Target, a rhodanese-like domain protein from a mine drainage metagenome: MTELQVPSIRAHELRNRVQRGERLALLDVRTPDEYEAIHAAGAILIPLDQFTSETVVNRLAAEGLSSTDQIYVLCHSGRRAMTACERVIHELPNVVHIQGGTLAWAQEGLPVVSGGEPNET

Starting binder, a nanobody: QVQLQESGGGLVQAGGSLRLSCAASGQTSGIVLMGWFRQAPGKEREFVALIYIKRGFPYYADSVQGRFTISRDNAETTVYLQMNSLKPEDTAVYYCAALRIESSSVRRAKFYWGQGTQVTVSS

Predicted starting complex, target first:
């Protein structure tokens, strides 16, 4: 029996793409309150308890993003994003875990937003 | 700039308790969260706990959930970490951290770090 493993990357690996304004499929699995306080710019909130292959595909489509390119998933710093990725990996093998989540994103100096629903700017 | 001043570290026997404090000063109005990281010898710095300053809700690493409690004062410039049921594995230098939105027009945040306080849990 072969188990798919979720790829992980560090936020710095996305730096150049983000700095030139490339639009990523970036999913935040934290709670709405955590997202409102601070989130990666352009991140789409799908809380862990709502995170399924169907909700991911539907939400990305609603935002005009492809669900067949790499899909990056983050939380604070740890397990929730990995749990989310493991849940969908067999249906969406293109999910990628961002190590350290929103905290690592901010530490790398990448753009953030404070407030409600995602806005890329 | 933000300055962070930690206090409360020390030596304690396993099963005991300590309370850490971290006071923020300077440009504190843009801080969105404060919290604690720790670094044991030979290991990378790891997340322990944080609290979102305005709404006051906490978040904990799995390894400390149920044993540690993070809180803030009414002025929202000091955070506390109550550490109960301490284990030798909790031995580390504990660093206070604050994440501040530096400017709304740039949409960037910066981490500020304290000097660290040693916590040693003896068996």
């Amino acid at each position: 029996m072969t188990e798919l493993q979720v790829p992980s990357i560090r936020a710095h690996e996305l730096r150049n793409r983000v700095q030139r304004g490339e639009r990523l499929a970036l999913l935040d699995v934290r709670t709405p309150d955590e997202y409102e306080a601070i989130h990666a710019a352009g991140a789409i909130l799908i809380p862990l308890d709502q995170f399924t292959s169907e909700t991911v595909v539907n939400r990305l489509a609603a935002e005009g993003l492809s669900s067949t390119d790499q899909i990056y998933v983050l939380c604070h710093s740890g397990r929730r994003a990995m749990t989310a990725c493991e849940r969908v990996i067999h249906e969406l093998p293109n999910v990628v875990h961002i190590q350290g989540g929103t905290l690592a994103w901010a530490q790398e100096g990448l753009p953030v937003v404070s407030g409600g629903e995602p806005n890329e700017t | 700039q933000v300055q962070l001043q930690e206090s409360g570290g020390g030596l304690v026997q396993a099963g005991g308790s300590l309370r850490l404090s971290c006071a923020a000063s300077g440009q504190t109005s843009g801080i969105v969260l404060m919290g604690w990281f720790r670094q044991a010898p030979g290991k990378e710095r790891e997340f322990v706990a944080l609290i979102y300053i305005k709404r006051g809700f906490p978040y904990y690493a799995d390894s400390v959930q149920g044993r540690f409690t993070i809180s803030r004062d009414n002025a929202e410039t000091t955070v506390y970490l109550q550490m109960n049921s301490l284990k030798p594995e909790d031995t580390a230098v504990y660093y206070c951290a604050a994440l501040r939105i530096e400017s709304s027009s740039v949409r960037r945040a910066k981490f500020y770090w304290g000097q660290g306080t040693q916590v040693t849990v003896s068996s």

The site on the target includes an acidic stretch (Asp33, Glu34, Glu36), a polar patch around His76 and Arg80, a nonpolar surface (Ile38, Leu103, Ala106) and a loop containing Val112. The binder's CDR2 faces the acidic and polar parts, CDR1 and CDR3 cover the nonpolar surface, and CDR3 also pairs with the loop's backbone.

Residues are numbered sequentially along each chain, without an antibody scheme. All structures and outcomes here are computed predictions, and experiments might find different effects on binding.

## Variant 1: Ile101→Val

Binder Ile101, in CDR3, rests against target Ile38. With valine there, the variant ranks about level with the start, which remains the working design. Val101 touches target Ser114 instead, so one small contact may simply replace another.

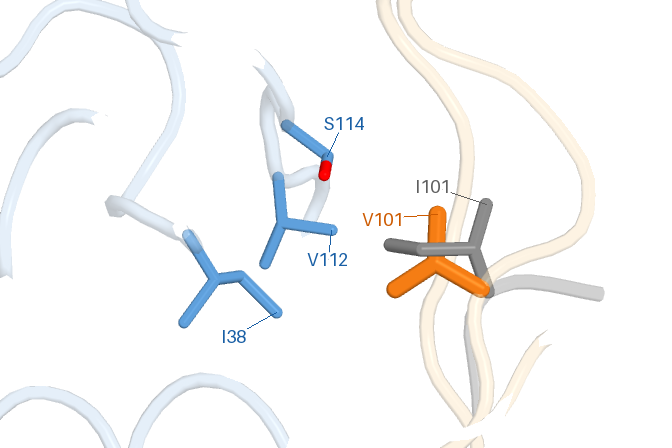
Ile101→Val, with the old side chain in gray, the new one in orange, and target Ile38, Val112 and Ser114 in blue. In every panel, a dashed line is a polar contact in that particular model; the text goes by what most predictions agree on, which may be fewer bonds.

## Variant 2: Arg55→Asn

In CDR2, binder Arg55 forms salt bridges with target Asp33 and Glu36. The swap to asparagine ranks lower. Asn55 only grazes Asp33, and binder Phe57 loses its packing against target Asp33 and Glu34. A short, neutral amide probably lacks the reach and charge to hold the loop against this acidic stretch.

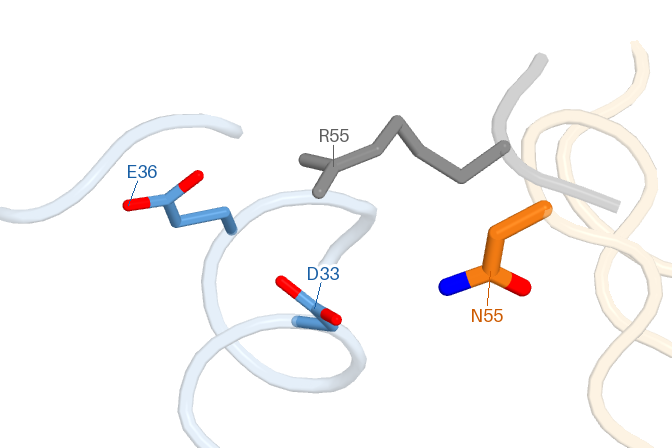
Arg55→Asn beside target Asp33 and Glu36.

## Variant 3: Arg55→Lys and Phe57→Glu

Binder Arg55, the partner of target Asp33 and Glu36, now becomes lysine, while Phe57, which lies against target Asp33 and Glu34, becomes glutamate. The pair ranks far higher and becomes the working design.

Lys55 keeps the salt bridge to Asp33. Glu57 hydrogen-bonds to target Thr31 and still touches Glu34, and binder Arg108 gains a hydrogen bond to the backbone of target Gly109. These bonds may outweigh the cost of placing Glu57 near the target's acids, but neither swap can be credited alone.

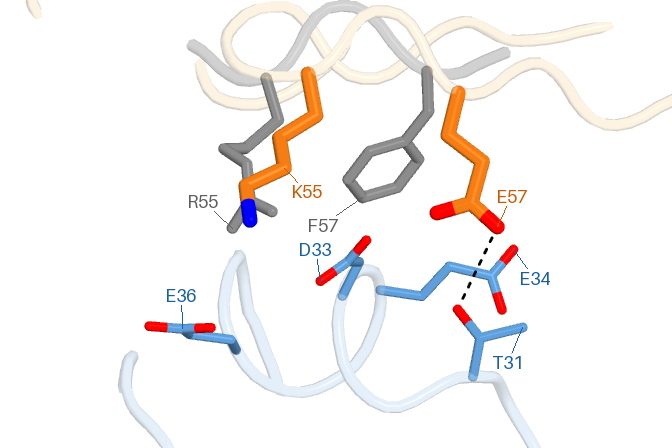
Arg55→Lys and Phe57→Glu with target Thr31, Asp33, Glu34 and Glu36.

## Variant 4: Tyr59→Arg

Binder Tyr59, also in CDR2, leans on target His76 and Arg80. Arginine ranks higher here and is carried forward. It keeps both contacts and adds a salt bridge to target Glu34, which likely more than pays for the like charge of nearby Arg80. Binder Phe47 also comes to touch His76, while binder Tyr52 leaves His76 and hydrogen-bonds to Glu34.

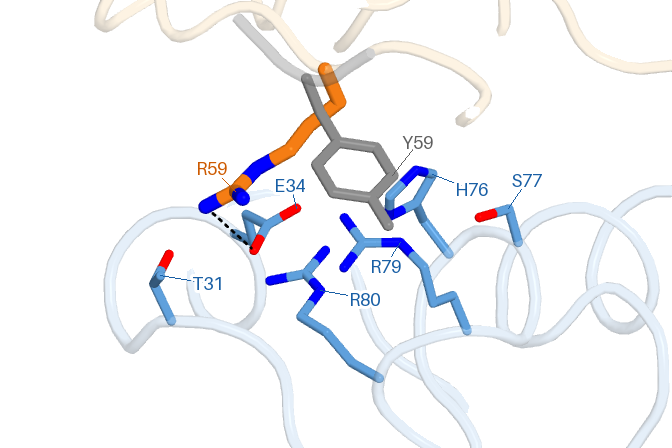
Tyr59→Arg among target residues including Glu34, His76 and Arg80.

## Variant 5: Ser104→Arg

Binder Ser104, in CDR3, has no lasting contact with the target. Putting arginine there lowers the ranking. Arg104 finds no stable partner either, and binder Arg107 loses a hydrogen bond to target Asn119. The effect may be indirect, through the shape of the loop.

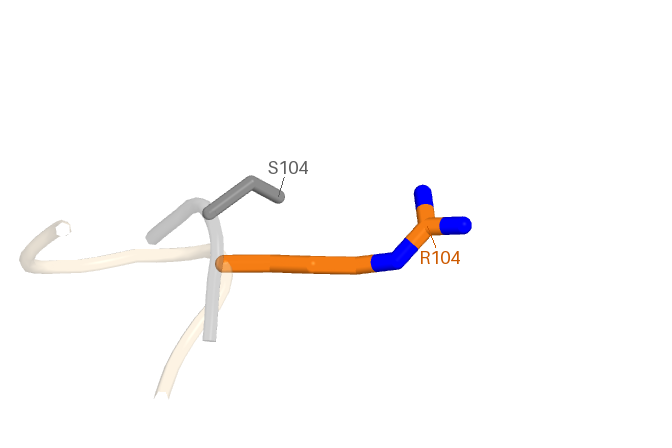
Ser104→Arg, with no target residue near enough to draw.

## Variant 6: Ser104→His and Phe111→His

Histidine replaces both binder Ser104, which has no regular target partner, and Phe111, a CDR3 residue lying against target Leu103 and Gln107. This variant ranks far lower.

His104 remains unengaged. His111 hydrogen-bonds to the target backbone at Leu103 and Gln107 and touches Ala106 and Gln107, but no longer packs against Leu103. Binder Arg107 again loses its bond to target Asn119. A polar ring may suit this nonpolar surface poorly, though either swap could contribute.

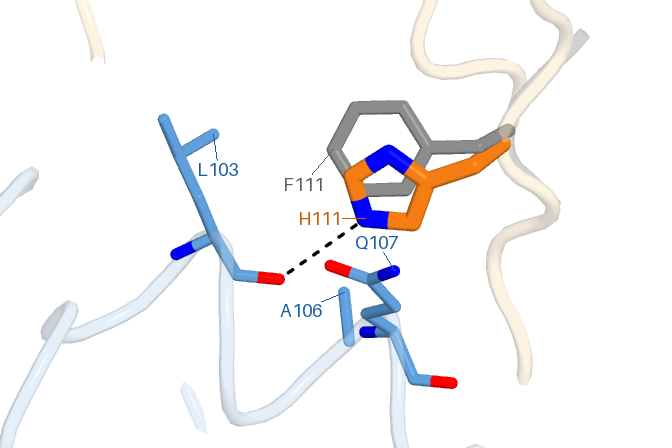
Phe111→His with target Leu103, Ala106 and Gln107.

## Variant 7: Glu57→Lys and Arg59→Asp

These swaps reverse two binder charges. Glu57 sits against target Glu34, while Arg59 bridges to Glu34 and touches target His76 and Arg80. The result ranks far below the working design.

Lys57 touches Glu34 without a salt bridge. Asp59 pairs with Arg80 and hydrogen-bonds to His76, but brings negative charge close to Glu34. Binder Tyr52 loses its bond to Glu34, and binder Phe47 and Lys55 lose packing. The disturbed network around Glu34 plausibly matters more than the new pairing.

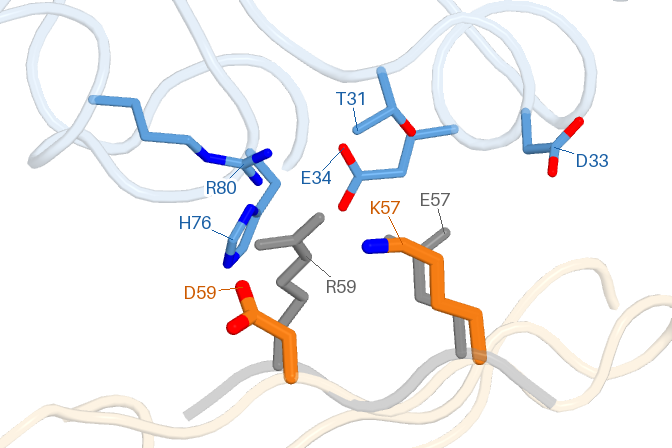
Glu57→Lys and Arg59→Asp with target Thr31, Asp33, Glu34, His76 and Arg80.

## Variant 8: Ile101→Met

Binder Ile101, still resting on target Ile38, becomes methionine. The variant ranks higher, so Met101 joins Lys55, Glu57 and Arg59 in the working design. It retains Ile38 and also reaches target Val112 and Val113, while binder Arg107 gains contact with Val113. A longer, unbranched side chain seems able to span the gap between the target's helix and loop.

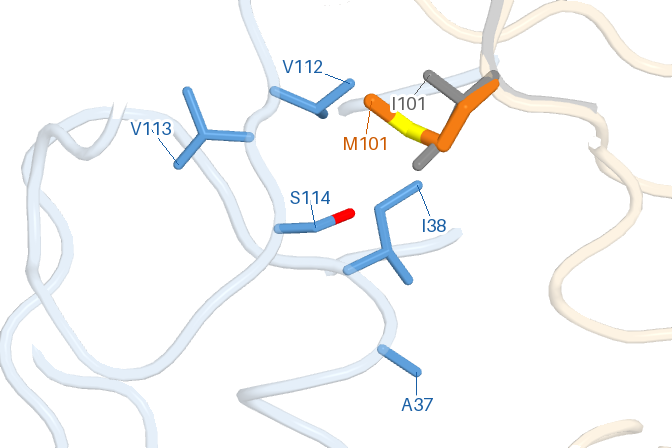
Ile101→Met with target Ala37, Ile38, Val112, Val113 and Ser114.

## Variant 9: Met101→Leu and Phe111→Tyr

Binder Met101 spans target Ile38, Val112 and Val113, and binder Phe111 covers target Leu103 and Gln107. With leucine and tyrosine in their places, the design ranks much lower.

Leu101 reaches only Ile38. Tyr111 trades packing on Leu103 for a hydrogen bond to its backbone, and touches target Ala106 and Gln107. Binder Arg107 also loses contact with target Pro111. Lost nonpolar packing is a likely cause, but the swaps cannot be separated.

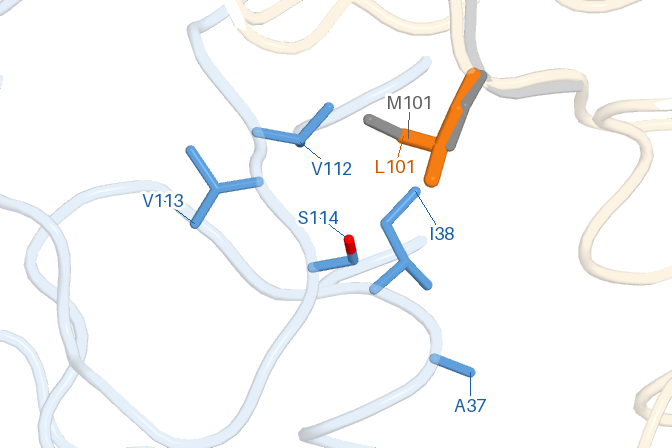
Met101→Leu near target residues including Ile38, Val112 and Val113.

## Variant 10: Val32→Ala and Glu57→Tyr

Binder Val32, in CDR1, touches target Ile38, while binder Glu57 hydrogen-bonds to target Thr31 and lies against Glu34. Swapping them for alanine and tyrosine gives a lower rank.

Ala32 still meets Ile38. Tyr57 touches Thr31 and Glu34 without the hydrogen bond, and binder Arg107 parts from target Pro111. Relieving charge repulsion at position 57 apparently does not offset the lost bond, the smaller side chain at 32, or both.

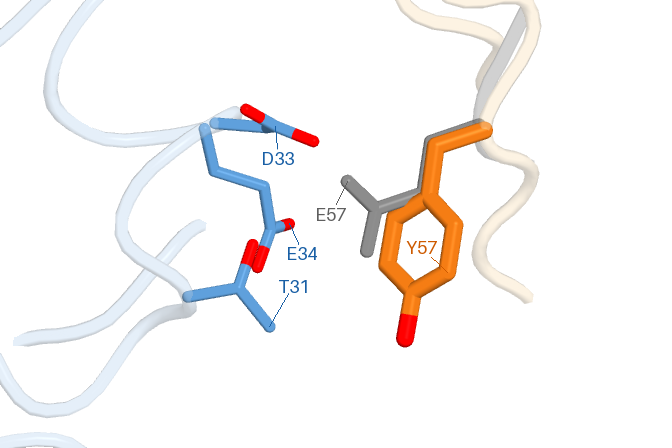
Glu57→Tyr beside target Thr31, Asp33 and Glu34.

## Variant 11: Ala109→Lys

Binder Ala109, in CDR3, only brushes target Ile38, Ala106 and Val112. Lysine here ranks far lower. The variant cannot be placed reliably on the target, so its contacts are unknown. A long, charged side chain may not fit among these nonpolar neighbors.

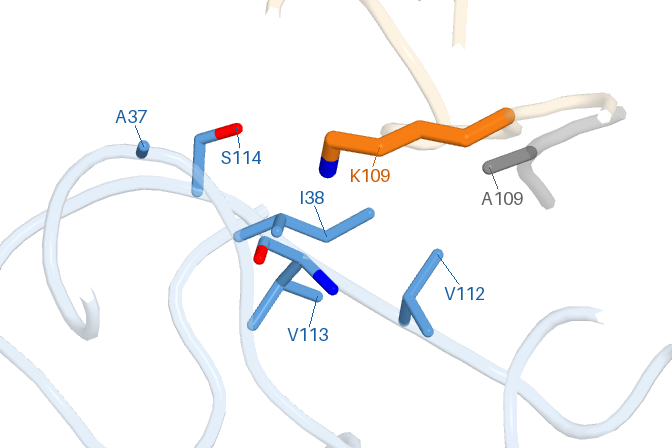
Ala109→Lys, overlaid on the working design's pose, near target residues including Ile38 and Val112.

## Variant 12: Leu99→Tyr and Phe111→Leu

In the binder's CDR3, Leu99 contacts target Ile38 and Ala106, and Phe111 contacts target Leu103 and Gln107. Tyrosine at 99 with leucine at 111 ranks far lower.

Tyr99 leaves Ile38, lies against Leu103 and Ala106, and hydrogen-bonds to the Leu103 backbone. Leu111 keeps only Gln107, and binder Arg107 loses target Pro111. Moving the aromatic ring from one position to the other seems not to reproduce the original fit.

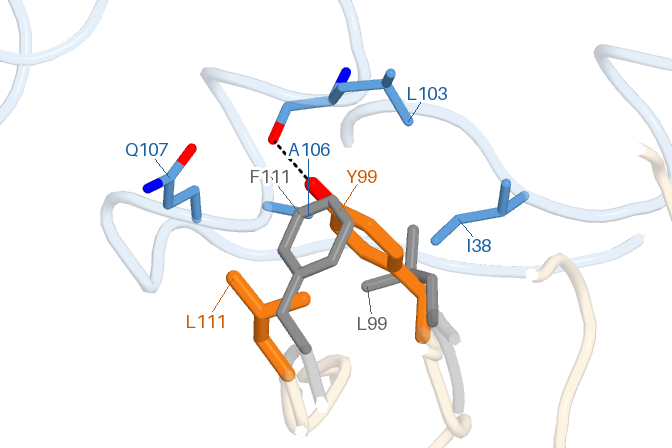
Leu99→Tyr and Phe111→Leu with target Ile38, Leu103, Ala106 and Gln107.

## Variant 13: Leu50→Tyr

Binder Leu50, in CDR2, sits against target His76 and Leu103. The tyrosine variant ranks lower. Tyr50 has the same partners, so the contacts do not explain the drop, although a larger ring might be harder to accommodate.

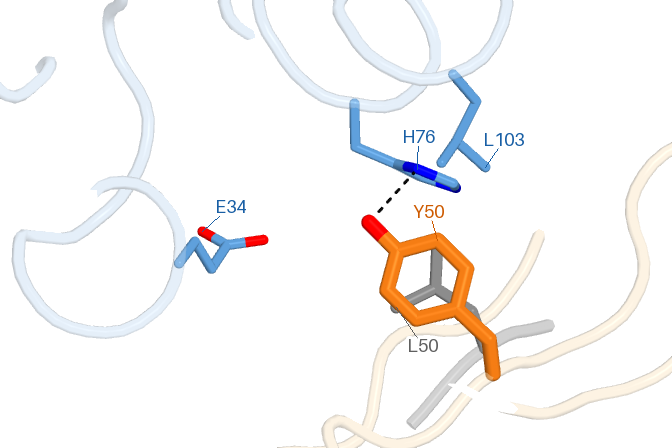
Leu50→Tyr with target Glu34, His76 and Leu103.

## Variant 14: Leu33→Phe

Phenylalanine replaces binder Leu33, a CDR1 residue touching target Leu103. The ranking falls sharply. Phe33 still meets Leu103, while binder Val32 gains target Ala37 and binder Glu57 loses its packing on target Glu34. The ring may shift how the binder sits, though these modest changes hardly account for so large a fall.

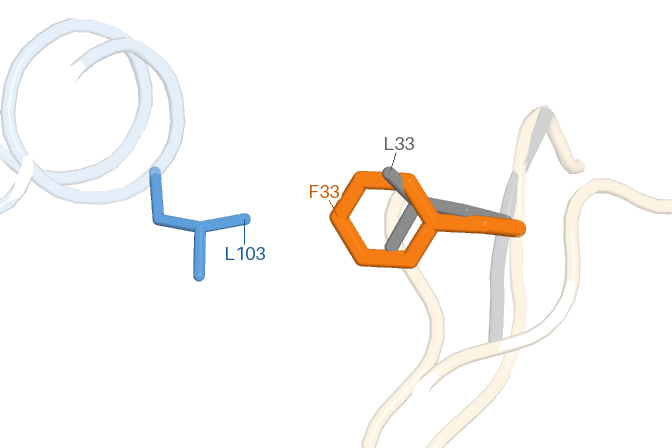
Leu33→Phe beside target Leu103.

## Variant 15: Tyr52→Ile

Binder Tyr52, in CDR2, hydrogen-bonds to target Arg30 and Glu34 and rests on Glu34 and Ala37. With isoleucine, the design ranks lower. Ile52 touches target Asp33 and Glu34, but its side chain cannot hydrogen-bond, which probably contributes. Binder Leu33 also loses target Leu103, and binder Phe47 loses target His76 and Ser77.

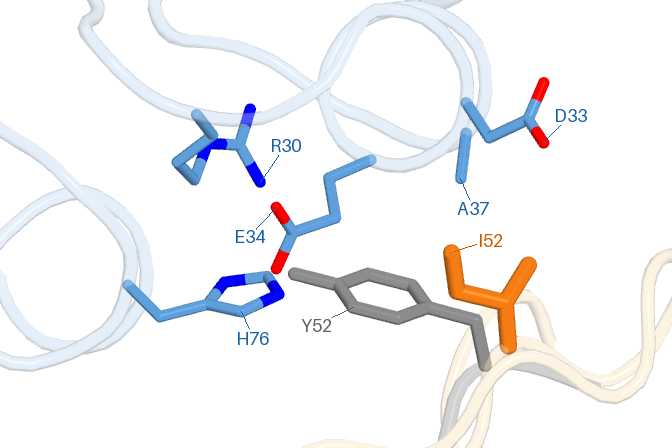
Tyr52→Ile with target Arg30, Asp33, Glu34, Ala37 and His76.

## Variant 16: Leu50→Arg

Binder Leu50, against target His76 and Leu103, now becomes arginine. This ranks far lower, and no trustworthy arrangement of the complex emerges. Burying a large, charged group beside Leu103 is a plausible difficulty.

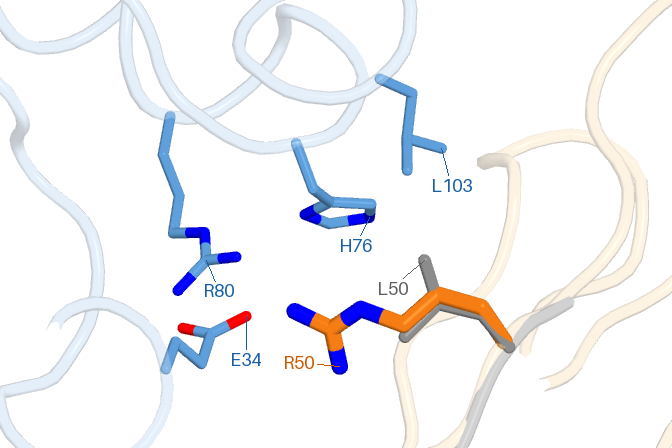
Leu50→Arg, overlaid on the working design's pose, with target Glu34, His76, Arg80 and Leu103.

## Variant 17: Phe111→Trp

Binder Phe111, lying on target Leu103 and Gln107, is swapped alone this time. Tryptophan ranks lower. It keeps both contacts and adds a hydrogen bond to the Leu103 backbone, but binder Leu33, Phe47 and Arg59 lose packing on target Leu103, Ser77 and Glu34, respectively. The bigger ring may gain its bond at the expense of the wider fit.

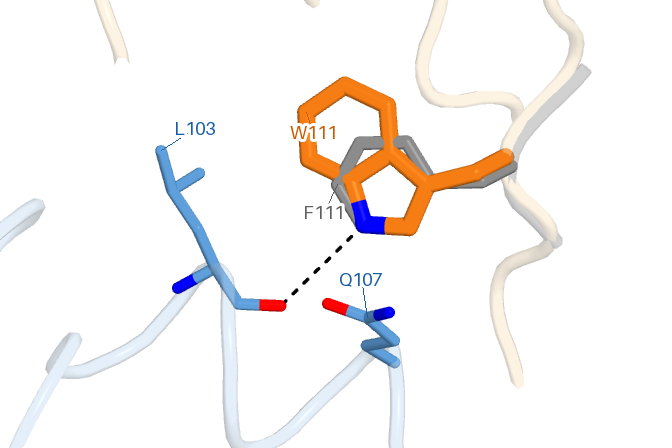
Phe111→Trp with target Leu103 and Gln107.

## Variant 18: Leu33→Met and Arg107→Tyr

Binder Leu33 touches target Leu103. Binder Arg107, in CDR3, runs along target Pro111, Val113 and Thr121, hydrogen-bonds to Asn119 and pairs backbone to backbone with Val112. Methionine and tyrosine at these positions rank much lower.

Met33 keeps Leu103, whereas Tyr107 retains only the backbone bond and Val113. The reduced contact with the target loop may explain the result, although Met33 could share the responsibility.

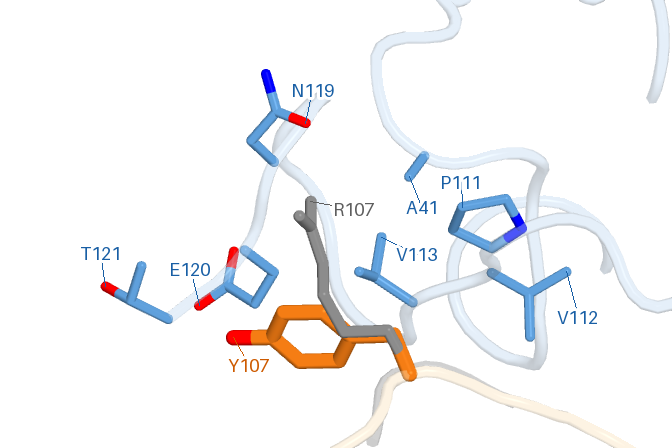
Arg107→Tyr with target residues including Pro111, Val112, Val113, Asn119 and Thr121.

## The resulting design

Variant 8 is the best overall. It carries Arg55→Lys, Phe57→Glu, Tyr59→Arg and Ile101→Met, ranks far higher than the start, and has a confidently predicted interface.

Its sequence: QVQLQESGGGLVQAGGSLRLSCAASGQTSGIVLMGWFRQAPGKEREFVALIYIKKGEPRYADSVQGRFTISRDNAETTVYLQMNSLKPEDTAVYYCAALRMESSSVRRAKFYWGQGTQVTVSS

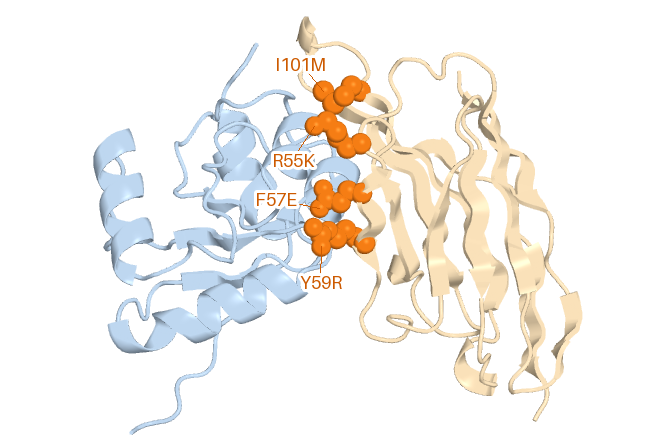
The final complex, with the target pale blue, the binder pale orange and side chains that differ from the start as orange spheres.

## What this target wants

Facing the target's acidic stretch, the predictions favor a polar network in CDR2. Binder Lys55 and Arg59 pair with target Asp33 and Glu34, binder Tyr52 hydrogen-bonds to target Arg30 and Glu34, and binder Glu57, introduced together with Lys55, bonds to target Thr31. In the binder's framework, Phe47 touches target His76, Ser77 and Leu103, and Asp62 bridges to target Arg79, though neither position is tested.

Around target Ile38 and Leu103, the predictions favor nonpolar side chains of closely matched size: binder leucines at 33, 50 and 99, phenylalanine at 111 and a small alanine at 109. Along the target loop, they favor the reach of binder Met101 and Arg107.

They disfavor long, charged residues at binder positions 50 and 109, larger rings at 33, 50 and 111, arginine at 104, and reversing the charges at 57 and 59 together. A new hydrogen bond or salt bridge appears to be a poor trade when it costs the surrounding packing.